# Mutating a minibinder against a bacterial DUF3795 domain-containing protein

The target, a DUF3795 domain-containing protein: MMDKIAYCGFDCTKCPLYLLSKGNLDKVERERITVKLLEEYKELKREDLYCEGCKSNGKLFPYCNDCYIRKCCEAKGINNCSECAEFPCQELKDIFSKFPEGLENLKNFKLKNKR

The starting binder: QQQQRRRRSRAERRAAREYFASRFRAALRLRKALKASSSSESSLTREERRLRRNKMPYFHQAAYLLLQD

The two are predicted to dock like this:
Amino acid sequence: MMDKIAYCGFDCTKCPLYLLSKGNLDKVERERITVKLLEEYKELKREDLYCEGCKSNGKLFPYCNDCYIRKCCEAKGINNCSECAEFPCQELKDIFSKFPEGLENLKNFKLKNKR
Amino acid sequence: QQQQRRRRSRAERRAAREYFASRFRAALRLRKALKASSSSESSLTREERRLRRNKMPYFHQAAYLLLQD
Repeated sequence: MMDKIAYCGFDCTKCPLYLLSKGNLDKVERERITVKLLEEYKELKREDLYCEGCKSNGKLFPYCNDCYIRKCCEAKGINNCSECAEFPCQELKDIFSKFPEGLENLKNFKLKNKR
Repeated sequence: QQQQRRRRSRAERRAAREYFASRFRAALRLRKALKASSSSESSLTREERRLRRNKMPYFHQAAYLLLQD
């Protein structure tokens, strides 16, 4: 269950791009979510609305390619930022002020794996 | 002793969505500026550098909150 926690702590199962890629959505629901995203984010294209999760071996949303948090975790060989000795670093502090569930997800992941 | 954090209200979630969406759009503008060679990485403030390279946490939060409506 917590295996779907992104490197930054976000729960991928709550992301609309993940739902479009891995969810059991019919065509009507897929179009509804797609239109809603495109109306909110005019910078996006339909063909880019796809993500299987940043910790997967699958296709990722194009903007994930230059995500510093993911690259930092991959370089350190850690599962997410909760395993970093510098947790929480300034990168995380910038997003934690508006991302309270992500911080809790990371803390819960750390506790769960502290055997 | 710290109090348990209160859950966000509907108005707070809407404000957070708008904030995250604006941060994501700002990050895209910085990305475009660097690609067009109109600025370099060294000309960005520390905050702008973190924003540009970590746009995905802001997008995920904005998109999640968008679907909650």

All structures here are modeled, so every effect on binding is a prediction rather than a measurement.

## 1. Position 19

The binder is changed by tryptophan in place of Tyr19, in helix 1, with no net effect predicted for binding. Either ring rests against target Lys98, so the larger one seems to add little. The starting design remains the parent, the best so far, until a mutant beats it.

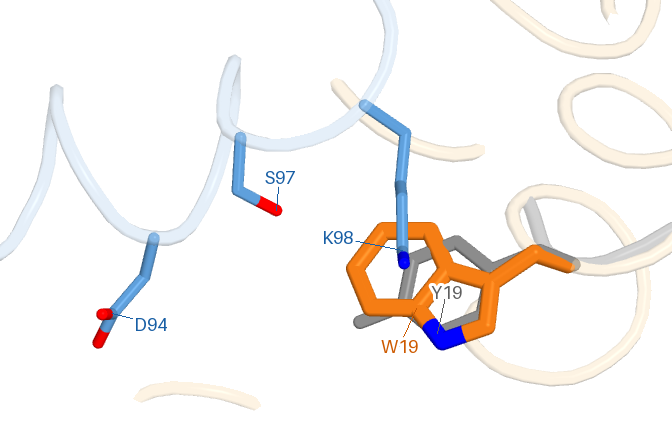
Tryptophan in place of Tyr19 near target Asp94, Ser97 and Lys98, with the old side chain gray, the new one orange and target residues blue. Dashes in these pictures mark polar contacts in a single prediction; only those that persist from model to model count as bonds in the text.

## 2. Position 64

With leucine in place of Tyr64, in helix 3, the binder's predicted affinity rises. Tyrosine touches target Phe10 and Lys14, while leucine keeps only Lys14. Binder Arg17 gains a salt bridge to target Glu40, but other contacts disappear, leaving the improvement without a clear explanation. This mutant becomes the parent.

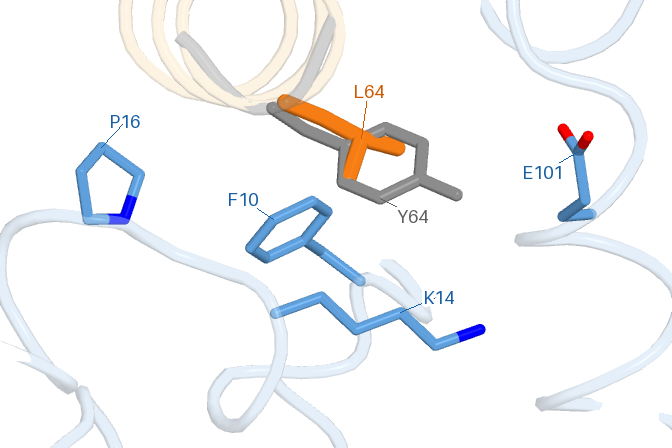
Leucine in place of Tyr64, near target Phe10, Lys14 and Pro16.

## 3. Position 59

Isoleucine in place of Phe59, in helix 3: likely a poorer binder than the parent. Phenylalanine spans target Leu17, Tyr41 and Phe61, but isoleucine no longer reaches Tyr41. The shorter, branched side chain probably underfills this hydrophobic patch.

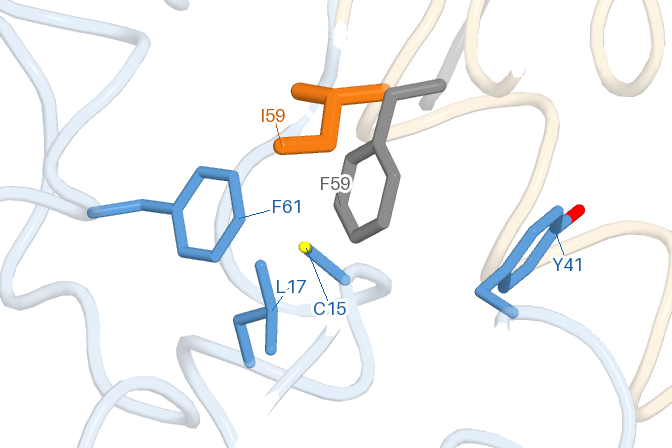
Isoleucine in place of Phe59, near target Leu17, Tyr41 and Phe61.

## 4. Positions 25, 56 and 62

Tyrosine in place of both Arg25 and Met56, with phenylalanine in place of Ala62, is predicted to make the binder bind worse. In helix 1, binder Tyr25 keeps a hydrogen bond to target Glu40's backbone but cannot form arginine's salt bridge. In helix 3, Tyr56 keeps methionine's partners, and Phe62 presses against target Glu40 and Tyr41. Lost charge or added bulk could be responsible.

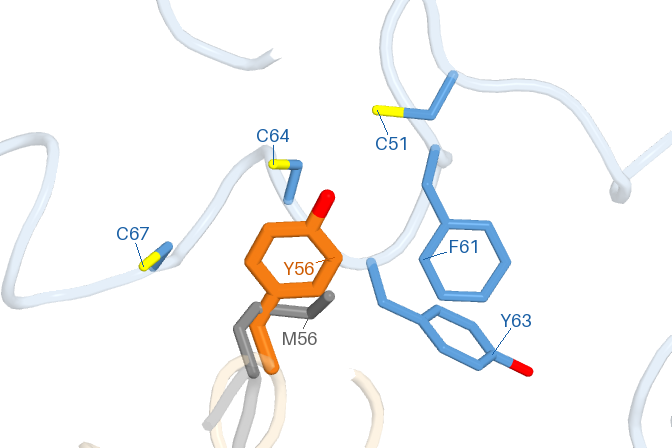
Tyrosine in place of Met56, near target Phe61, Tyr63, Cys64 and Cys67.

## 5. Positions 20, 54 and 56

The binder bearing methionine in place of Phe20, aspartate in place of Asn54 and phenylalanine in place of Met56 is expected to underperform the parent. Binder Met20 trades target Lys98 for Phe99, and Phe56 loses target Phe61 and Tyr63. The new loop aspartate lies near target Glu91, where like charges may repel, though no mutation can be singled out.

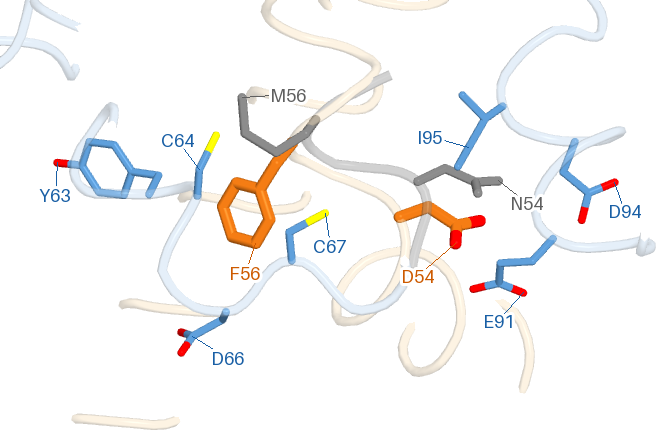
Phenylalanine in place of Met56 and aspartate in place of Asn54, near target Cys64, Cys67 and Glu91.

## 6. Positions 56, 57 and 64

This mutant has isoleucine in place of both Met56 and Leu64, and phenylalanine in place of Pro57, all in helix 3. Its predicted binding is worse. Binder Ile56 loses target Tyr63 and Cys67, while Phe57 gives up target Cys8 and Ile69 and picks up Phe99. Those losses may outweigh Ile64's added contact with target Phe10.

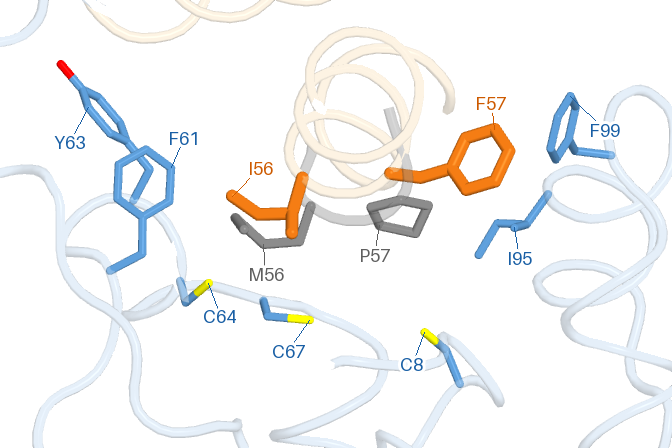
Isoleucine in place of Met56 and phenylalanine in place of Pro57, near target Cys8, Phe61, Cys64 and Ile95.

## 7. Position 24

The binder takes tryptophan in place of Phe24, in helix 1, and predicted binding suffers. The larger ring keeps target Tyr41, leaves Phe61, reaches Tyr63 and hydrogen-bonds to Glu43. Binder Ala21 loses target Tyr41, so fitting the ring may disturb its neighbors.

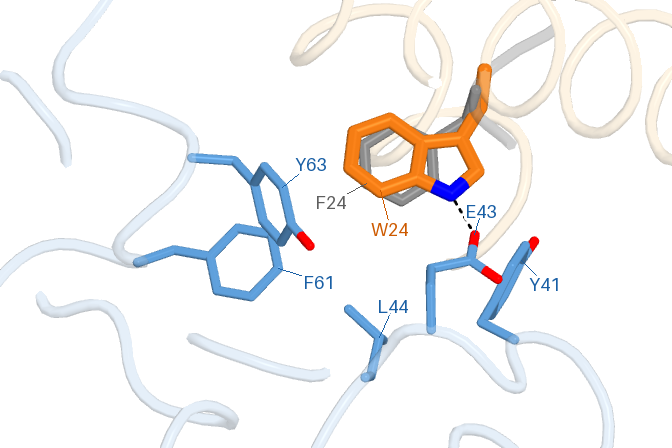
Tryptophan in place of Phe24, near target Tyr41, Glu43, Phe61 and Tyr63.

## 8. Position 5

With glutamine in place of Arg5, the binder's predicted affinity holds steady. Neither side chain makes a lasting target contact from this N-terminal loop, which probably explains the tolerance.

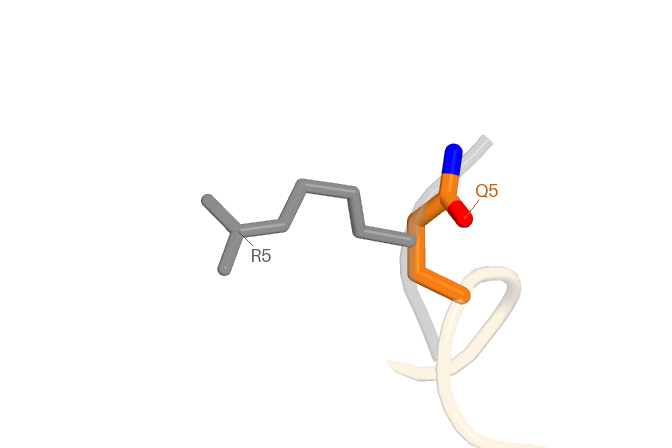
Glutamine in place of Arg5, with no target residue close enough to draw.

## 9. Position 62

Lysine in place of Ala62, in helix 3: likely a far poorer binder than the parent. Alanine only grazes target Tyr41, whereas lysine lies against it and forms a salt bridge with target Glu40. Meanwhile, binder Arg17 and Arg25 both lose their bridges to Glu40. The long side chain appears to crowd the site and displace existing partners.

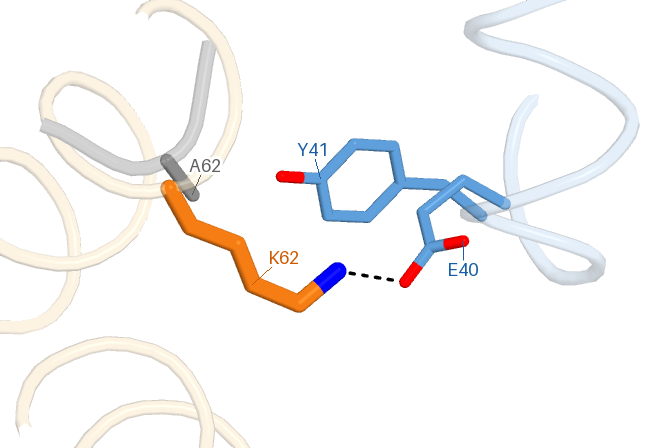
Lysine in place of Ala62, near target Glu40 and Tyr41.

## 10. Positions 21 and 31

Serine in place of both Ala21 and Arg31, in helix 1, leaves the binder's predicted binding about the same. Binder Ser21 swaps packing for a hydrogen bond to target Tyr41, and Ser31 loses arginine's hold on target Tyr63 and Asp66. Binder Arg52 now pairs with Asp66, perhaps compensating.

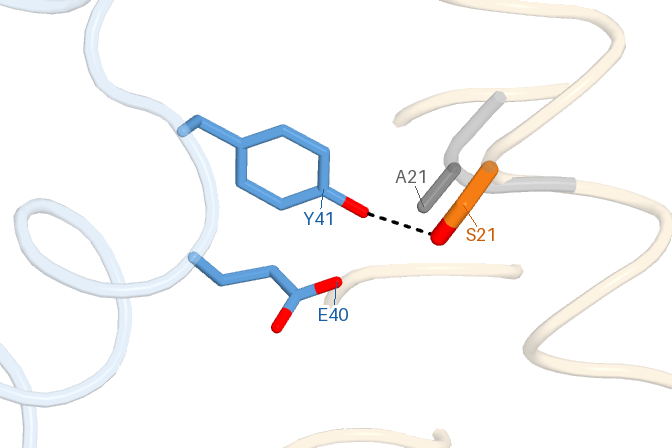
Serine in place of Ala21, near target Glu40 and Tyr41.

## 11. Positions 24 and 56

The binder bearing tryptophan in place of Phe24 and alanine in place of Met56 is expected to outperform the parent. Binder Trp24 now covers target Tyr41, Glu43, Leu44 and Tyr63, while Ala56 retains only target Tyr63 and Cys64.

Tryptophan alone was unfavorable, and both positions border the same target patch, so trimming the methionine plausibly makes room for the ring. Alanine is not tested alone. The double mutant becomes the parent.

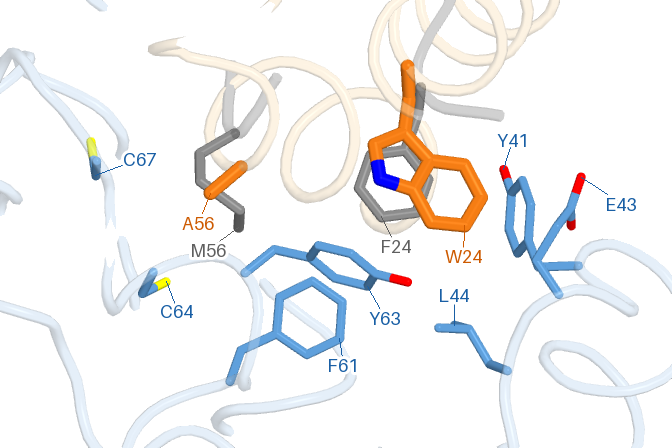
Tryptophan in place of Phe24 and alanine in place of Met56, near target Tyr41, Leu44, Tyr63 and Cys64.

## 12. Position 20

This mutant has glutamate in place of Phe20, in helix 1, and its predicted binding is worse. The ring lies against target Lys98 and Phe99, whereas glutamate holds on to nothing. Contacts shift along the helix, suggesting that the hydrophobic side chain helps seat it.

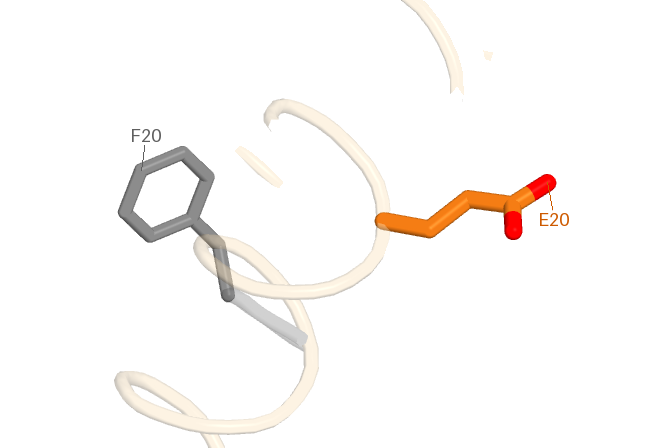
Glutamate in place of Phe20, with the old binder laid onto the new pose and no target residue close enough to draw.

## 13. Positions 5 and 19

The binder is changed by glutamine in place of Arg5 and tryptophan in place of Tyr19, with no net effect predicted. In this parent, Arg5 forms a salt bridge with target Glu104, but losing that loop contact seems to cost little. Binder Trp19 again takes over the packing against target Lys98.

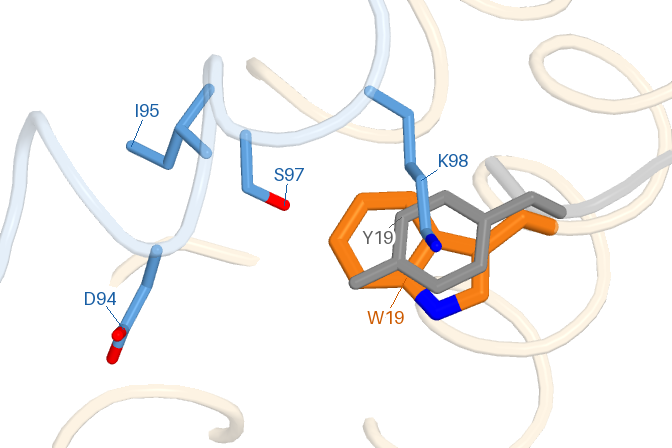
Tryptophan in place of Tyr19, near target Asp94, Ser97 and Lys98.

## 14. Position 3

With histidine in place of Gln3, the binder's predicted affinity is essentially unchanged. This N-terminal loop position has no stable contact with the target before or after.

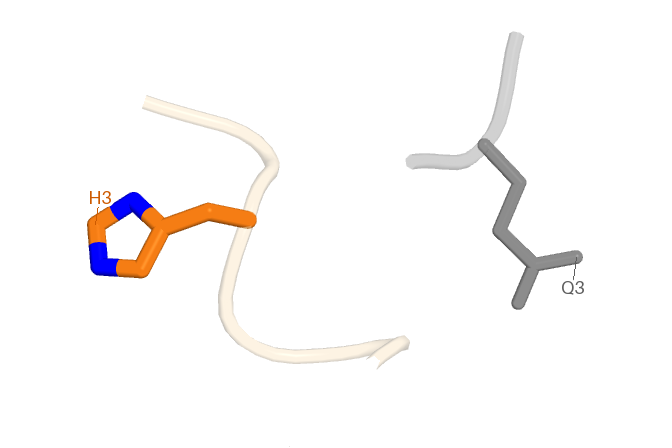
Histidine in place of Gln3, with the old binder laid onto the new pose and no target residue close enough to draw.

## 15. Positions 62 and 65

Leucine in place of Ala62 and isoleucine in place of Leu65, both in helix 3: likely a poorer binder than the parent. Binder Leu62 packs against target Tyr41, but the backbone hydrogen bond there is gone, as is binder Trp24's contact with that ring. Binder Ile65 loses target Phe99. Either mutation could be responsible.

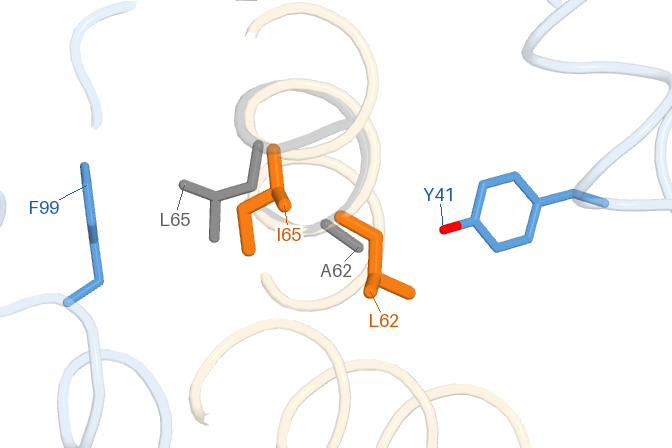
Leucine in place of Ala62 and isoleucine in place of Leu65, near target Tyr41 and Phe99.

## 16. Position 55

Alanine in place of Lys55, in helix 3, is predicted to make little difference to binding. Lysine's packing against target Tyr63 and its salt bridge to target Asp66 both vanish. Binder Arg31 picks up Asp66, so the two basic residues may be able to cover for each other.

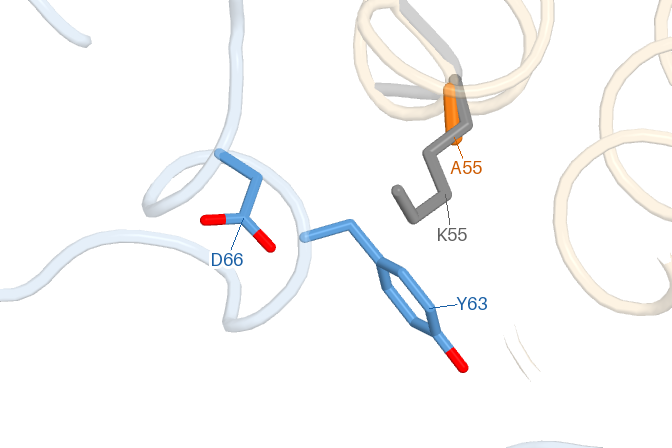
Alanine in place of Lys55, near target Tyr63 and Asp66.

## 17. Positions 57 and 66

The binder bearing methionine in place of Pro57 and tyrosine in place of Leu66 is expected to fall far short of the parent. Leucine nestles among target Lys36, Leu37, Glu40 and Tyr41, while tyrosine touches only Lys36 and loses the backbone hydrogen bond to it. Binder Met57 loses target Cys67. Helix 3 may fit poorly at either end.

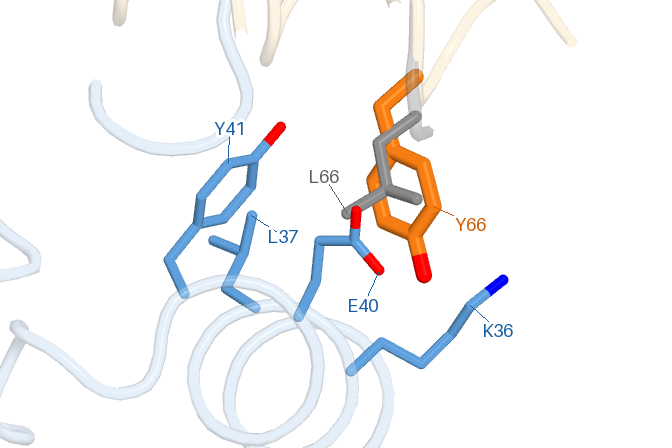
Tyrosine in place of Leu66, near target Lys36, Leu37, Glu40 and Tyr41.

## 18. Positions 17, 53 and 60

This mutant has alanine in place of Arg17, tyrosine in place of Arg53 and asparagine in place of His60. Its predicted binding is worse. Removing the arginines from helices 1 and 2 costs salt bridges to target Glu40 and Glu91. In helix 3, histidine touches target Phe10, Cys15, Cys51, Phe61 and Cys64, but the smaller asparagine keeps only Phe10. Each loss could contribute.

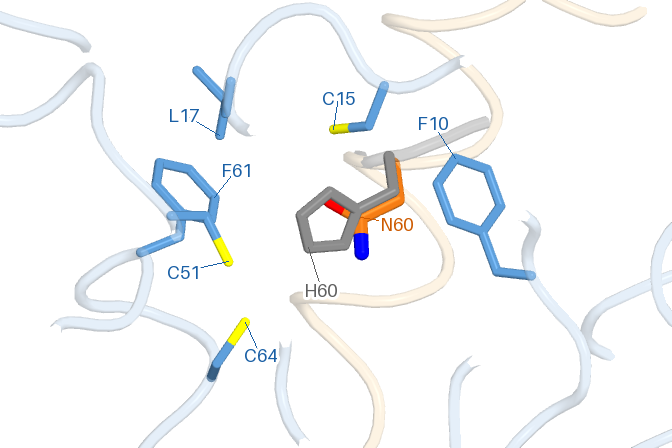
Asparagine in place of His60, near target Phe10, Cys15, Cys51, Phe61 and Cys64.

## 19. Positions 16, 52 and 62

The binder takes leucine in place of Ala16, valine in place of Arg52 and serine in place of Ala62, and predicted binding improves. Binder Leu16, in helix 1, packs against target Lys98, which alanine only brushed. Position 52, in helix 2, has no lasting contact either way. Binder Ser62 keeps the backbone hydrogen bond to target Tyr41 and adds one through its hydroxyl, with little extra bulk. The credit cannot be divided, and all three mutations are kept.

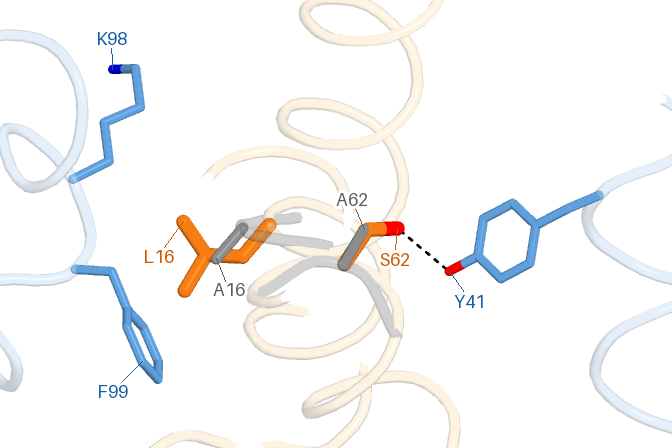
Serine in place of Ala62 and leucine in place of Ala16, near target Tyr41, Lys98 and Phe99.

## The final design

The best design carries Leu16, Trp24, Val52, Ala56, Ser62 and Leu64. It is predicted to bind far better than the start, with a confidently modeled interface.

Its sequence: QQQQRRRRSRAERRALREYFASRWRAALRLRKALKASSSSESSLTREERRLVRNKAPYFHQSALLLLQD

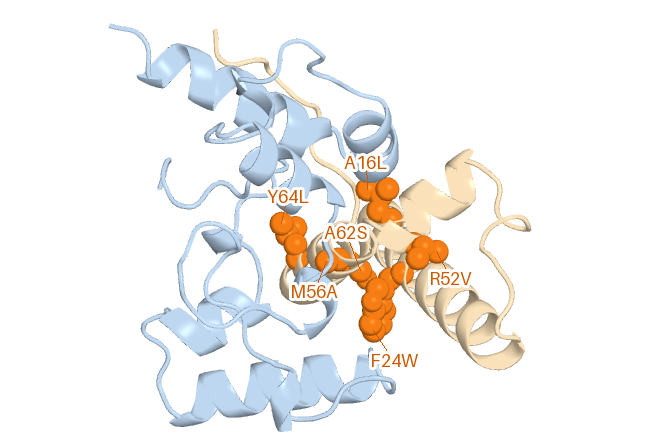
The final complex, with the target pale blue, the binder pale orange and side chains that differ from the start as orange spheres.

## What this target wants

The predictions favor a closely fitted helix 3. Binder Phe59 supplies an aromatic ring for target Leu17, Tyr41 and Phe61, and position 64 does better with leucine than tyrosine. Binder Pro57, His60 and Leu66 also look worth keeping, though they were only changed alongside other residues. Position 62 favors something small, alanine or serine, beside target Tyr41. Every mutant with a larger residue there fares worse.

On helix 1, the models favor hydrophobic side chains at 16, 19 and 20, facing target Lys98 and Phe99. Tryptophan at 24 is favored when paired with alanine at 56. Basic residues complement the target's acidic ones, although binder Arg5, Arg31 and Lys55 each appear dispensable.

The predictions argue against acidic residues at binder position 20 and possibly 54, against shrinking Phe59, and against adding a salt bridge that displaces existing ones.